Biochemist: Which surface of the Planctomycetota response regulator rcp1 does this nanobody cover?

The target sequence is MQRETVGRPMEVLLVEDSLMAARLTIGALKQGKIEHRMTWLTSGEEAQQFLCRQGKFVRAPQPDLVLLDLMLPGISGQELLSEIRQDDELKDIPVVIMTGTAEENVEESCRNLRVQGFLTKPINLDEFLDLVAQLKDYWKADMILPTARA

The starting nanobody is EVQLVESGGGLVQPGGSLTLSCAASGFIYNVLVKAWYRQAPGKKRELVAGIDDDGSTKYMDSVKGRFTISRDNAKNSVYLQMNSLRAEDTAVYYCATLYEDPDGPDYELRMLWGQGTLVTVSS

Modelled complex:
Amino acid sequence: MQRETVGRPMEVLLVEDSLMAARLTIGALKQGKIEHRMTWLTSGEEAQQFLCRQGKFVRAPQPDLVLLDLMLPGISGQELLSEIRQDDELKDIPVVIMTGTAEENVEESCRNLRVQGFLTKPINLDEFLDLVAQLKDYWKADMILPTARA
Amino acid sequence: EVQLVESGGGLVQPGGSLTLSCAASGFIYNVLVKAWYRQAPGKKRELVAGIDDDGSTKYMDSVKGRFTISRDNAKNSVYLQMNSLRAEDTAVYYCATLYEDPDGPDYELRMLWGQGTLVTVSS
Repeated sequence: MQRETVGRPMEVLLVEDSLMAARLTIGALKQGKIEHRMTWLTSGEEAQQFLCRQGKFVRAPQPDLVLLDLMLPGISGQELLSEIRQDDELKDIPVVIMTGTAEENVEESCRNLRVQGFLTKPINLDEFLDLVAQLKDYWKADMILPTARA
Repeated sequence: EVQLVESGGGLVQPGGSLTLSCAASGFIYNVLVKAWYRQAPGKKRELVAGIDDDGSTKYMDSVKGRFTISRDNAKNSVYLQMNSLRAEDTAVYYCATLYEDPDGPDYELRMLWGQGTLVTVSS
């Protein structure tokens, strides 16, 4: 039997307070022409509201993947990740940390927070797609798997 | 096709200075970000500094206060002044330009990369 419905794009939540860093990330994924939808939020507070479907985000889709910069104003990225892991409806959402450098402190500070991976900025499309492949057991059946097209 | 060409790399002693330059060979529509990245042996490429279309800048923490990004829009150029260089700054440095492609769907964002210039900091 063929699939009953056309699949949906991957819902990617980008939490990044820097316009420049966000543009670079969005540009890398758009250049790849992969099936995805990007939501960009600039603070931990906005991300918290989005994930909990509060306020202007009452109709927000649940993300399939969170790309998180730990250096956020207000609620820190580590605090946000901790809240995600404590919520029964959100706790299994894969979270990938974006870092400007491959520093030991970033990996150490995230050791106990169950992150699914790290991407060094700029987001390289091939590394992103490799990560998506490594996380294959996380994806819901109705999501179109992002793959590179020639 | 437009190309980015870096120059100014070389061998320098710790504490020294270098200025990297990057020039575009032609017109690029609606440039959003000009940036410098670097890649040390065995490591991933990382953003060093960037400057967006309104002039705002961003630096990685380890270079703040030592490196300065600047641009000359009339010459389609971006520069990286590197002062107080350290051994850990040794890397190939790449110029990058993020721009909108007006012929693509939704003004598709594209990244153009230079070929890189080697900076070696060695006593």

Structural biologist: Mainly a helical face, including target M20, R23, L24, I26 and G27, along with loop residue P122. Numbering runs sequentially along each chain and follows no antibody scheme. All structures and binding effects here are computed, with no experimental measurement behind them.

Biochemist: What does E108D/R110D do in the binder's CDR3?

Structural biologist: Predicted binding is improved, making this the running best. E108 only grazes target K30 and K33, whereas D108 forms a salt bridge with K30. R110 places a positive charge near target K33; D110 removes that and brushes target Q31. Better charge matching probably helps, though this variant cannot separate the substitutions.

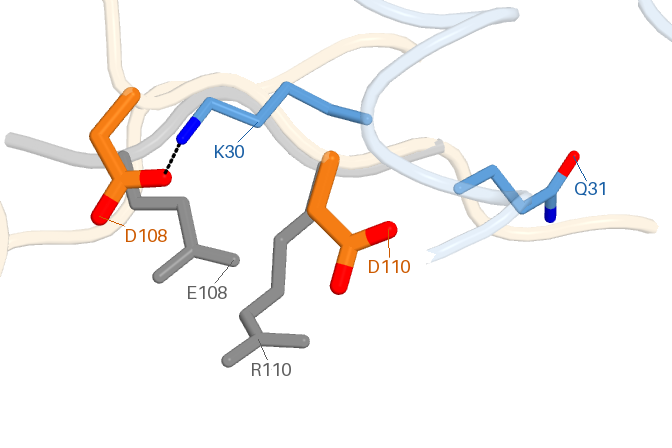
E108D/R110D beside target K30 and Q31, with old side chains gray and overlaid on the new pose, new ones orange and target residues blue. These views use one predicted model apiece and draw its polar contacts as dashes; the discussion ignores those that don't recur across predictions.

Biochemist: And D52Y/L109W on that background?

Structural biologist: The pair is predicted to destabilize the complex greatly. In the running best, CDR2's D52 lies against target M20 and pairs with R23, while L109 rests on target I26. The variant has no reliably modelled pose. Either bulky ring might fit poorly, or the lost charge might matter.

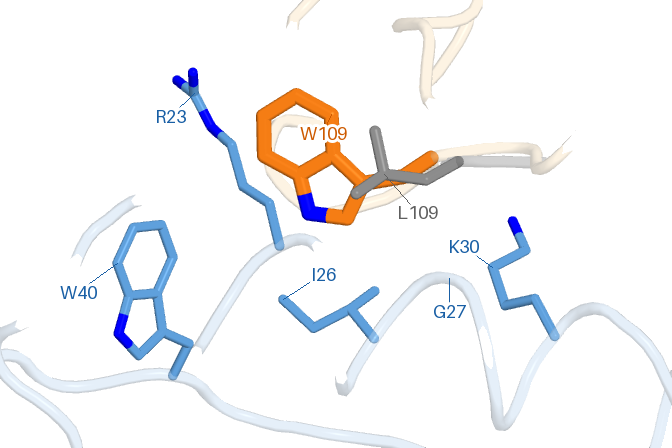
L109W with target R23, I26, G27, K30 and W40.

Biochemist: What about Y107G in CDR3?

Structural biologist: It improves predicted binding and is carried forward. Neither tyrosine nor glycine keeps a consistent contact with the target, so the contacts leave the gain unexplained.

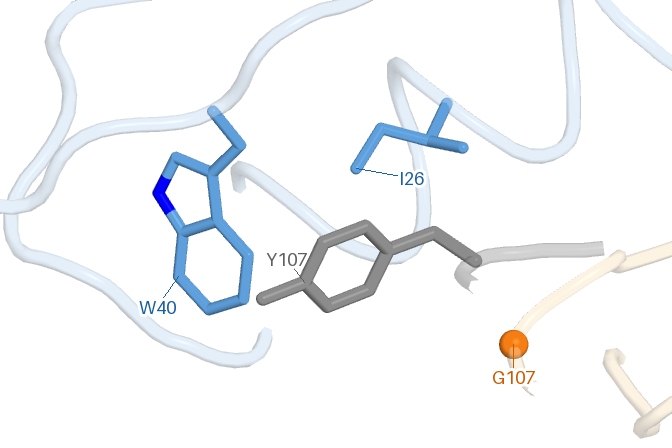
Y107G with target I26 and W40.

Biochemist: How does G50K/D52N fare in CDR2?

Structural biologist: Predicted binding is sharply reduced, and the binder cannot be placed with confidence. G50 sits at the edge of target M20, where a long, charged lysine may not fit. Asparagine also removes the charge that D52 offers target R23. Either could be responsible.

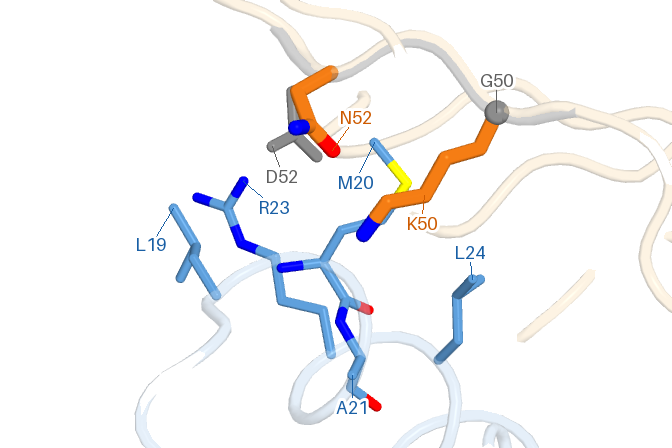
G50K/D52N laid onto the earlier pose, with target L19, M20, A21, R23 and L24.

Biochemist: What happens with D108Q?

Structural biologist: Predicted binding is reduced. The salt bridge to target K30 gives way to a glancing contact, suggesting that a neutral amide cannot replace the carboxylate. Elsewhere, binder L109 gains contact with target G27, while binder L47 loses target L24.

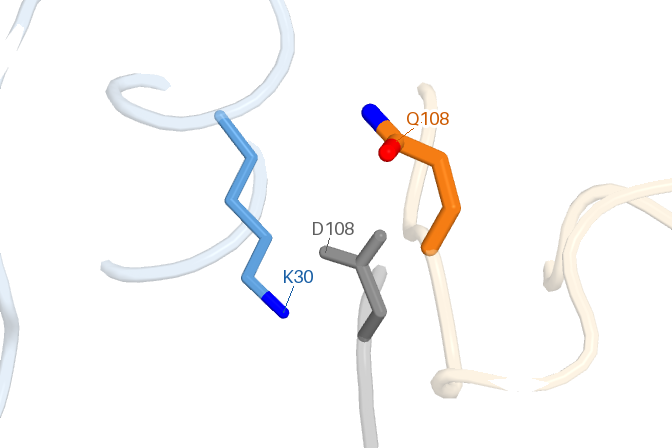
D108Q beside target K30.

Biochemist: And V33G in CDR1?

Structural biologist: This is predicted to destabilize the complex severely. V33 nestles against target M20, R23 and L24, and with glycine no dependable pose emerges. Removing the side chain probably empties a central, largely nonpolar part of the interface.

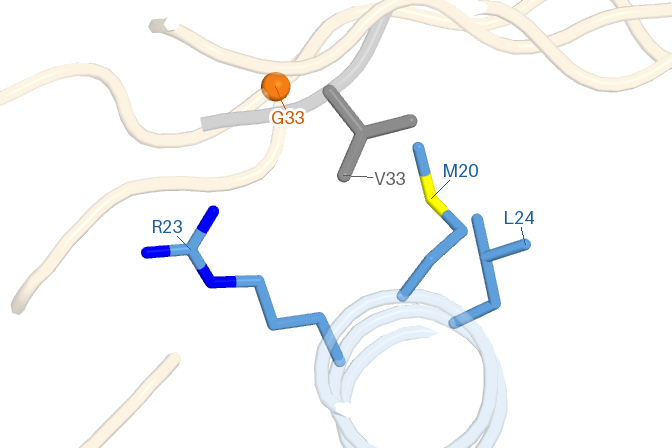
V33G with target M20, R23 and L24.

Biochemist: What does M111S do in CDR3?

Structural biologist: It greatly reduces predicted binding. M111 leans on target L24 and makes a backbone hydrogen bond to target Q31. Serine merely skims G27 and Q31, and binder D52 loses its salt bridge to target R23. A small polar group seems unable to cover this patch.

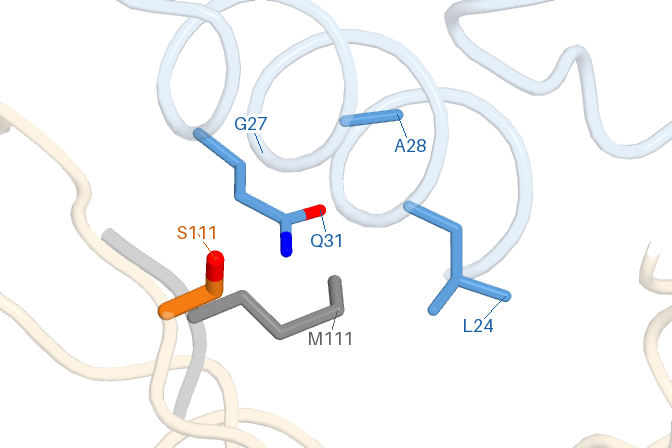
M111S with target L24, G27, A28 and Q31.

Biochemist: How about D53Y in CDR2?

Structural biologist: Predicted binding is much reduced. D53 forms a salt bridge with target R23, which tyrosine cannot do. The variant's pose is uncertain, so lost charge and added bulk both remain plausible causes.

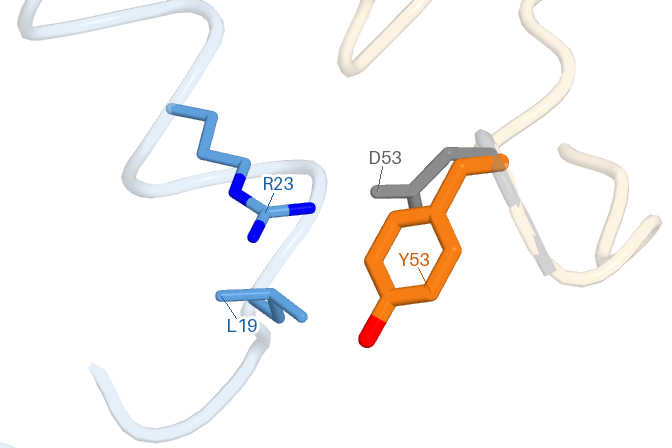
D53Y with target L19 and R23.

Biochemist: And G50P?

Structural biologist: Proline is predicted to destabilize the complex strongly. It presses against target M20 and L24, where glycine hardly reaches M20. However, binder V33 and L47 both lose L24, and binder K58 loses M20. Filling this space seems to displace useful neighbours, and proline may also strain the backbone.

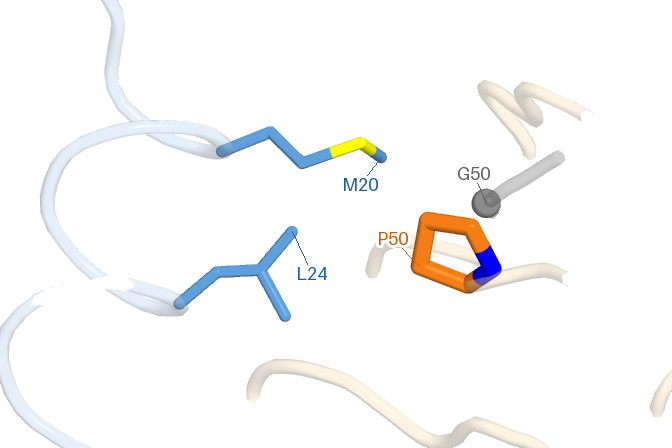
G50P beside target M20 and L24.

Biochemist: What about S56Y, also in CDR2?

Structural biologist: It reduces predicted binding. Serine and tyrosine both only brush target M20, so the ring adds little packing, while binder D52 loses its salt bridge to target R23. That indirect loss may contribute.

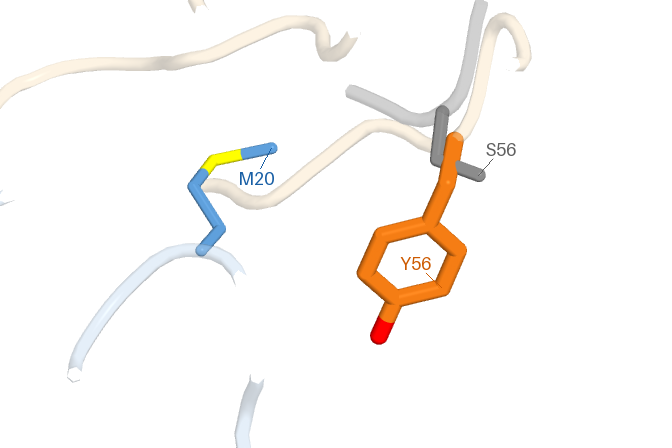
S56Y beside target M20.

Biochemist: How does D108K compare with the running best?

Structural biologist: Predicted binding is reduced. Lysine just grazes target K30, and the salt bridge is gone. Since neutral glutamine also falls short, losing the attraction may be explanation enough, without invoking repulsion.

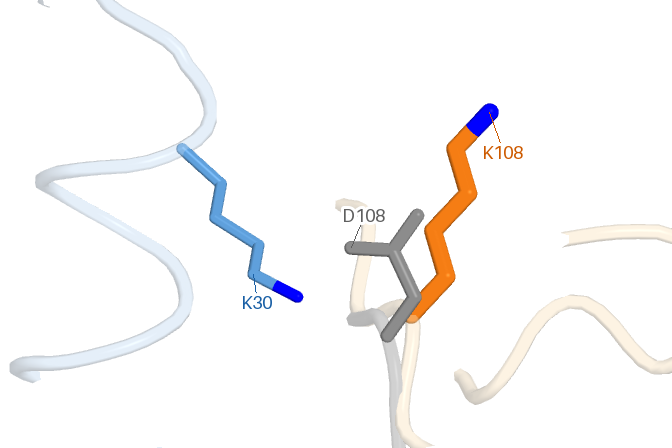
D108K beside target K30.

Biochemist: And M111L?

Structural biologist: Leucine is predicted to stabilize the complex and joins the running best. It keeps the backbone hydrogen bond to target Q31 and trades methionine's contact with L24 for packing against G27, A28 and Q31. Binder R45 also gains a backbone hydrogen bond to target N124. The target's small glycine and alanine plausibly leave room for a branched hydrophobic group.

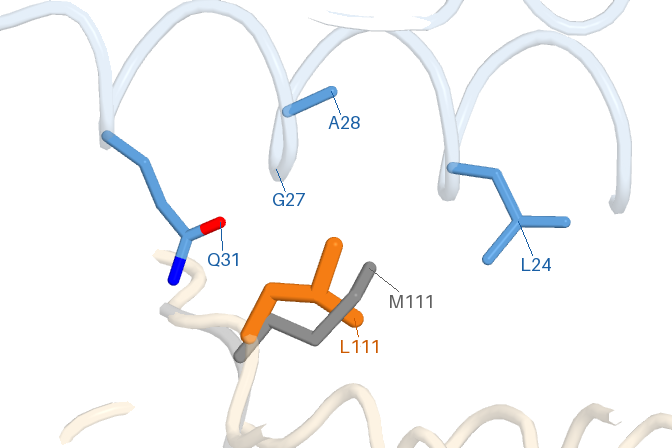
M111L with target L24, G27, A28 and Q31.

Biochemist: What does L98V do in CDR3?

Structural biologist: Predicted binding is improved, so valine stays. In the running best, L98 contacts target R23; V98 meets both R23 and L24. Binder Y37 gains target L24 too, and binder D110 settles against target K30. The shorter side chain may let the surfaces fit more closely.

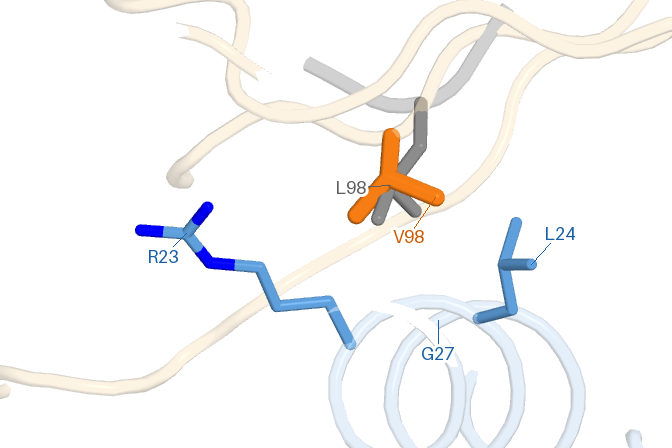
L98V with target R23, L24 and G27.

Biochemist: What happens with D52N/L111Q?

Structural biologist: Predicted binding is greatly reduced. D52 at this stage simply touches target M20; N52 adds L19 and a hydrogen bond to R23, and binder L32 gains a backbone hydrogen bond to that arginine. Q111 still covers target G27, A28 and Q31 but loses the backbone hydrogen bond to Q31. Burying a polar amide or removing a negative charge could outweigh the new contacts, but neither substitution is isolated.

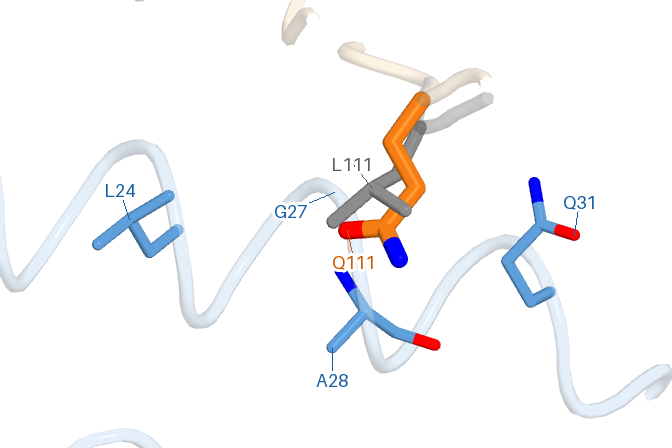
L111Q with target L24, G27, A28 and Q31.

Biochemist: And L32W in CDR1?

Structural biologist: Predicted binding is essentially unchanged, and the running best keeps leucine. Both side chains lie against target R23. Binder D53 loses its salt bridge to R23 without an evident net cost, so losing that bridge may not fully explain D53Y.

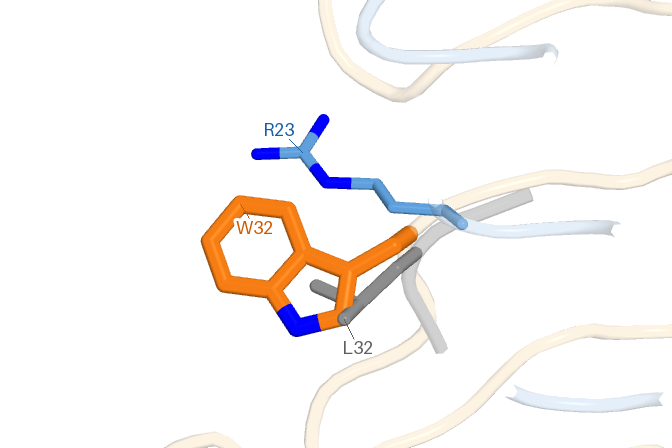
L32W beside target R23.

Biochemist: Which design ranks best overall?

Structural biologist: The one carrying L98V/Y107G/E108D/R110D/M111L. Its predicted binding is greatly improved over the start, and its interface is modelled with confidence.

Its sequence is EVQLVESGGGLVQPGGSLTLSCAASGFIYNVLVKAWYRQAPGKKRELVAGIDDDGSTKYMDSVKGRFTISRDNAKNSVYLQMNSLRAEDTAVYYCATVYEDPDGPDGDLDLLWGQGTLVTVSS

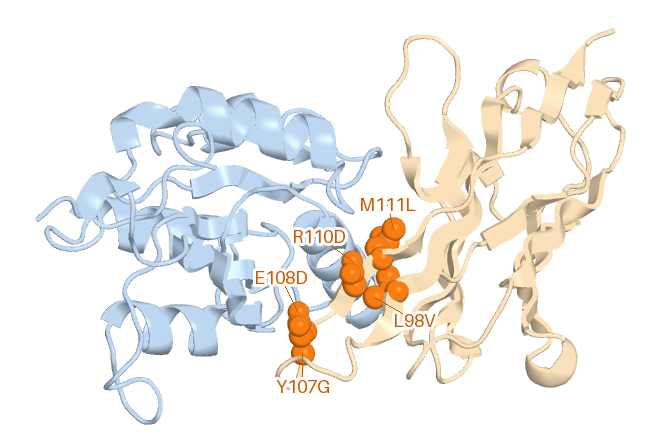
The final complex, with the target pale blue, the binder pale orange and side chains that differ from the start as orange spheres.

Biochemist: So what does this target want from a binder?

Structural biologist: The predictions favor compact hydrophobic side chains along the helix: binder V33 and V98 against target R23 and L24, L109 against R23 and I26, and L111 over G27, A28 and Q31. Framework Y37 and L47 cover target L24 and P122.

Around that core, they favor complementary charges: binder D53 opposite target R23, D108 opposite K30, and framework K44 opposite E127. Binder D52 sits against target M20, and D110 hydrogen-bonds to target Q31. Binder position 32 accepts leucine or tryptophan, and glycine is preferred to tyrosine at 107.

In the binder, they disfavor stripping the side chain from 33, putting a small polar residue at 111, crowding G50, placing tyrosine at 53 or 56, and giving up the negative charge at 108.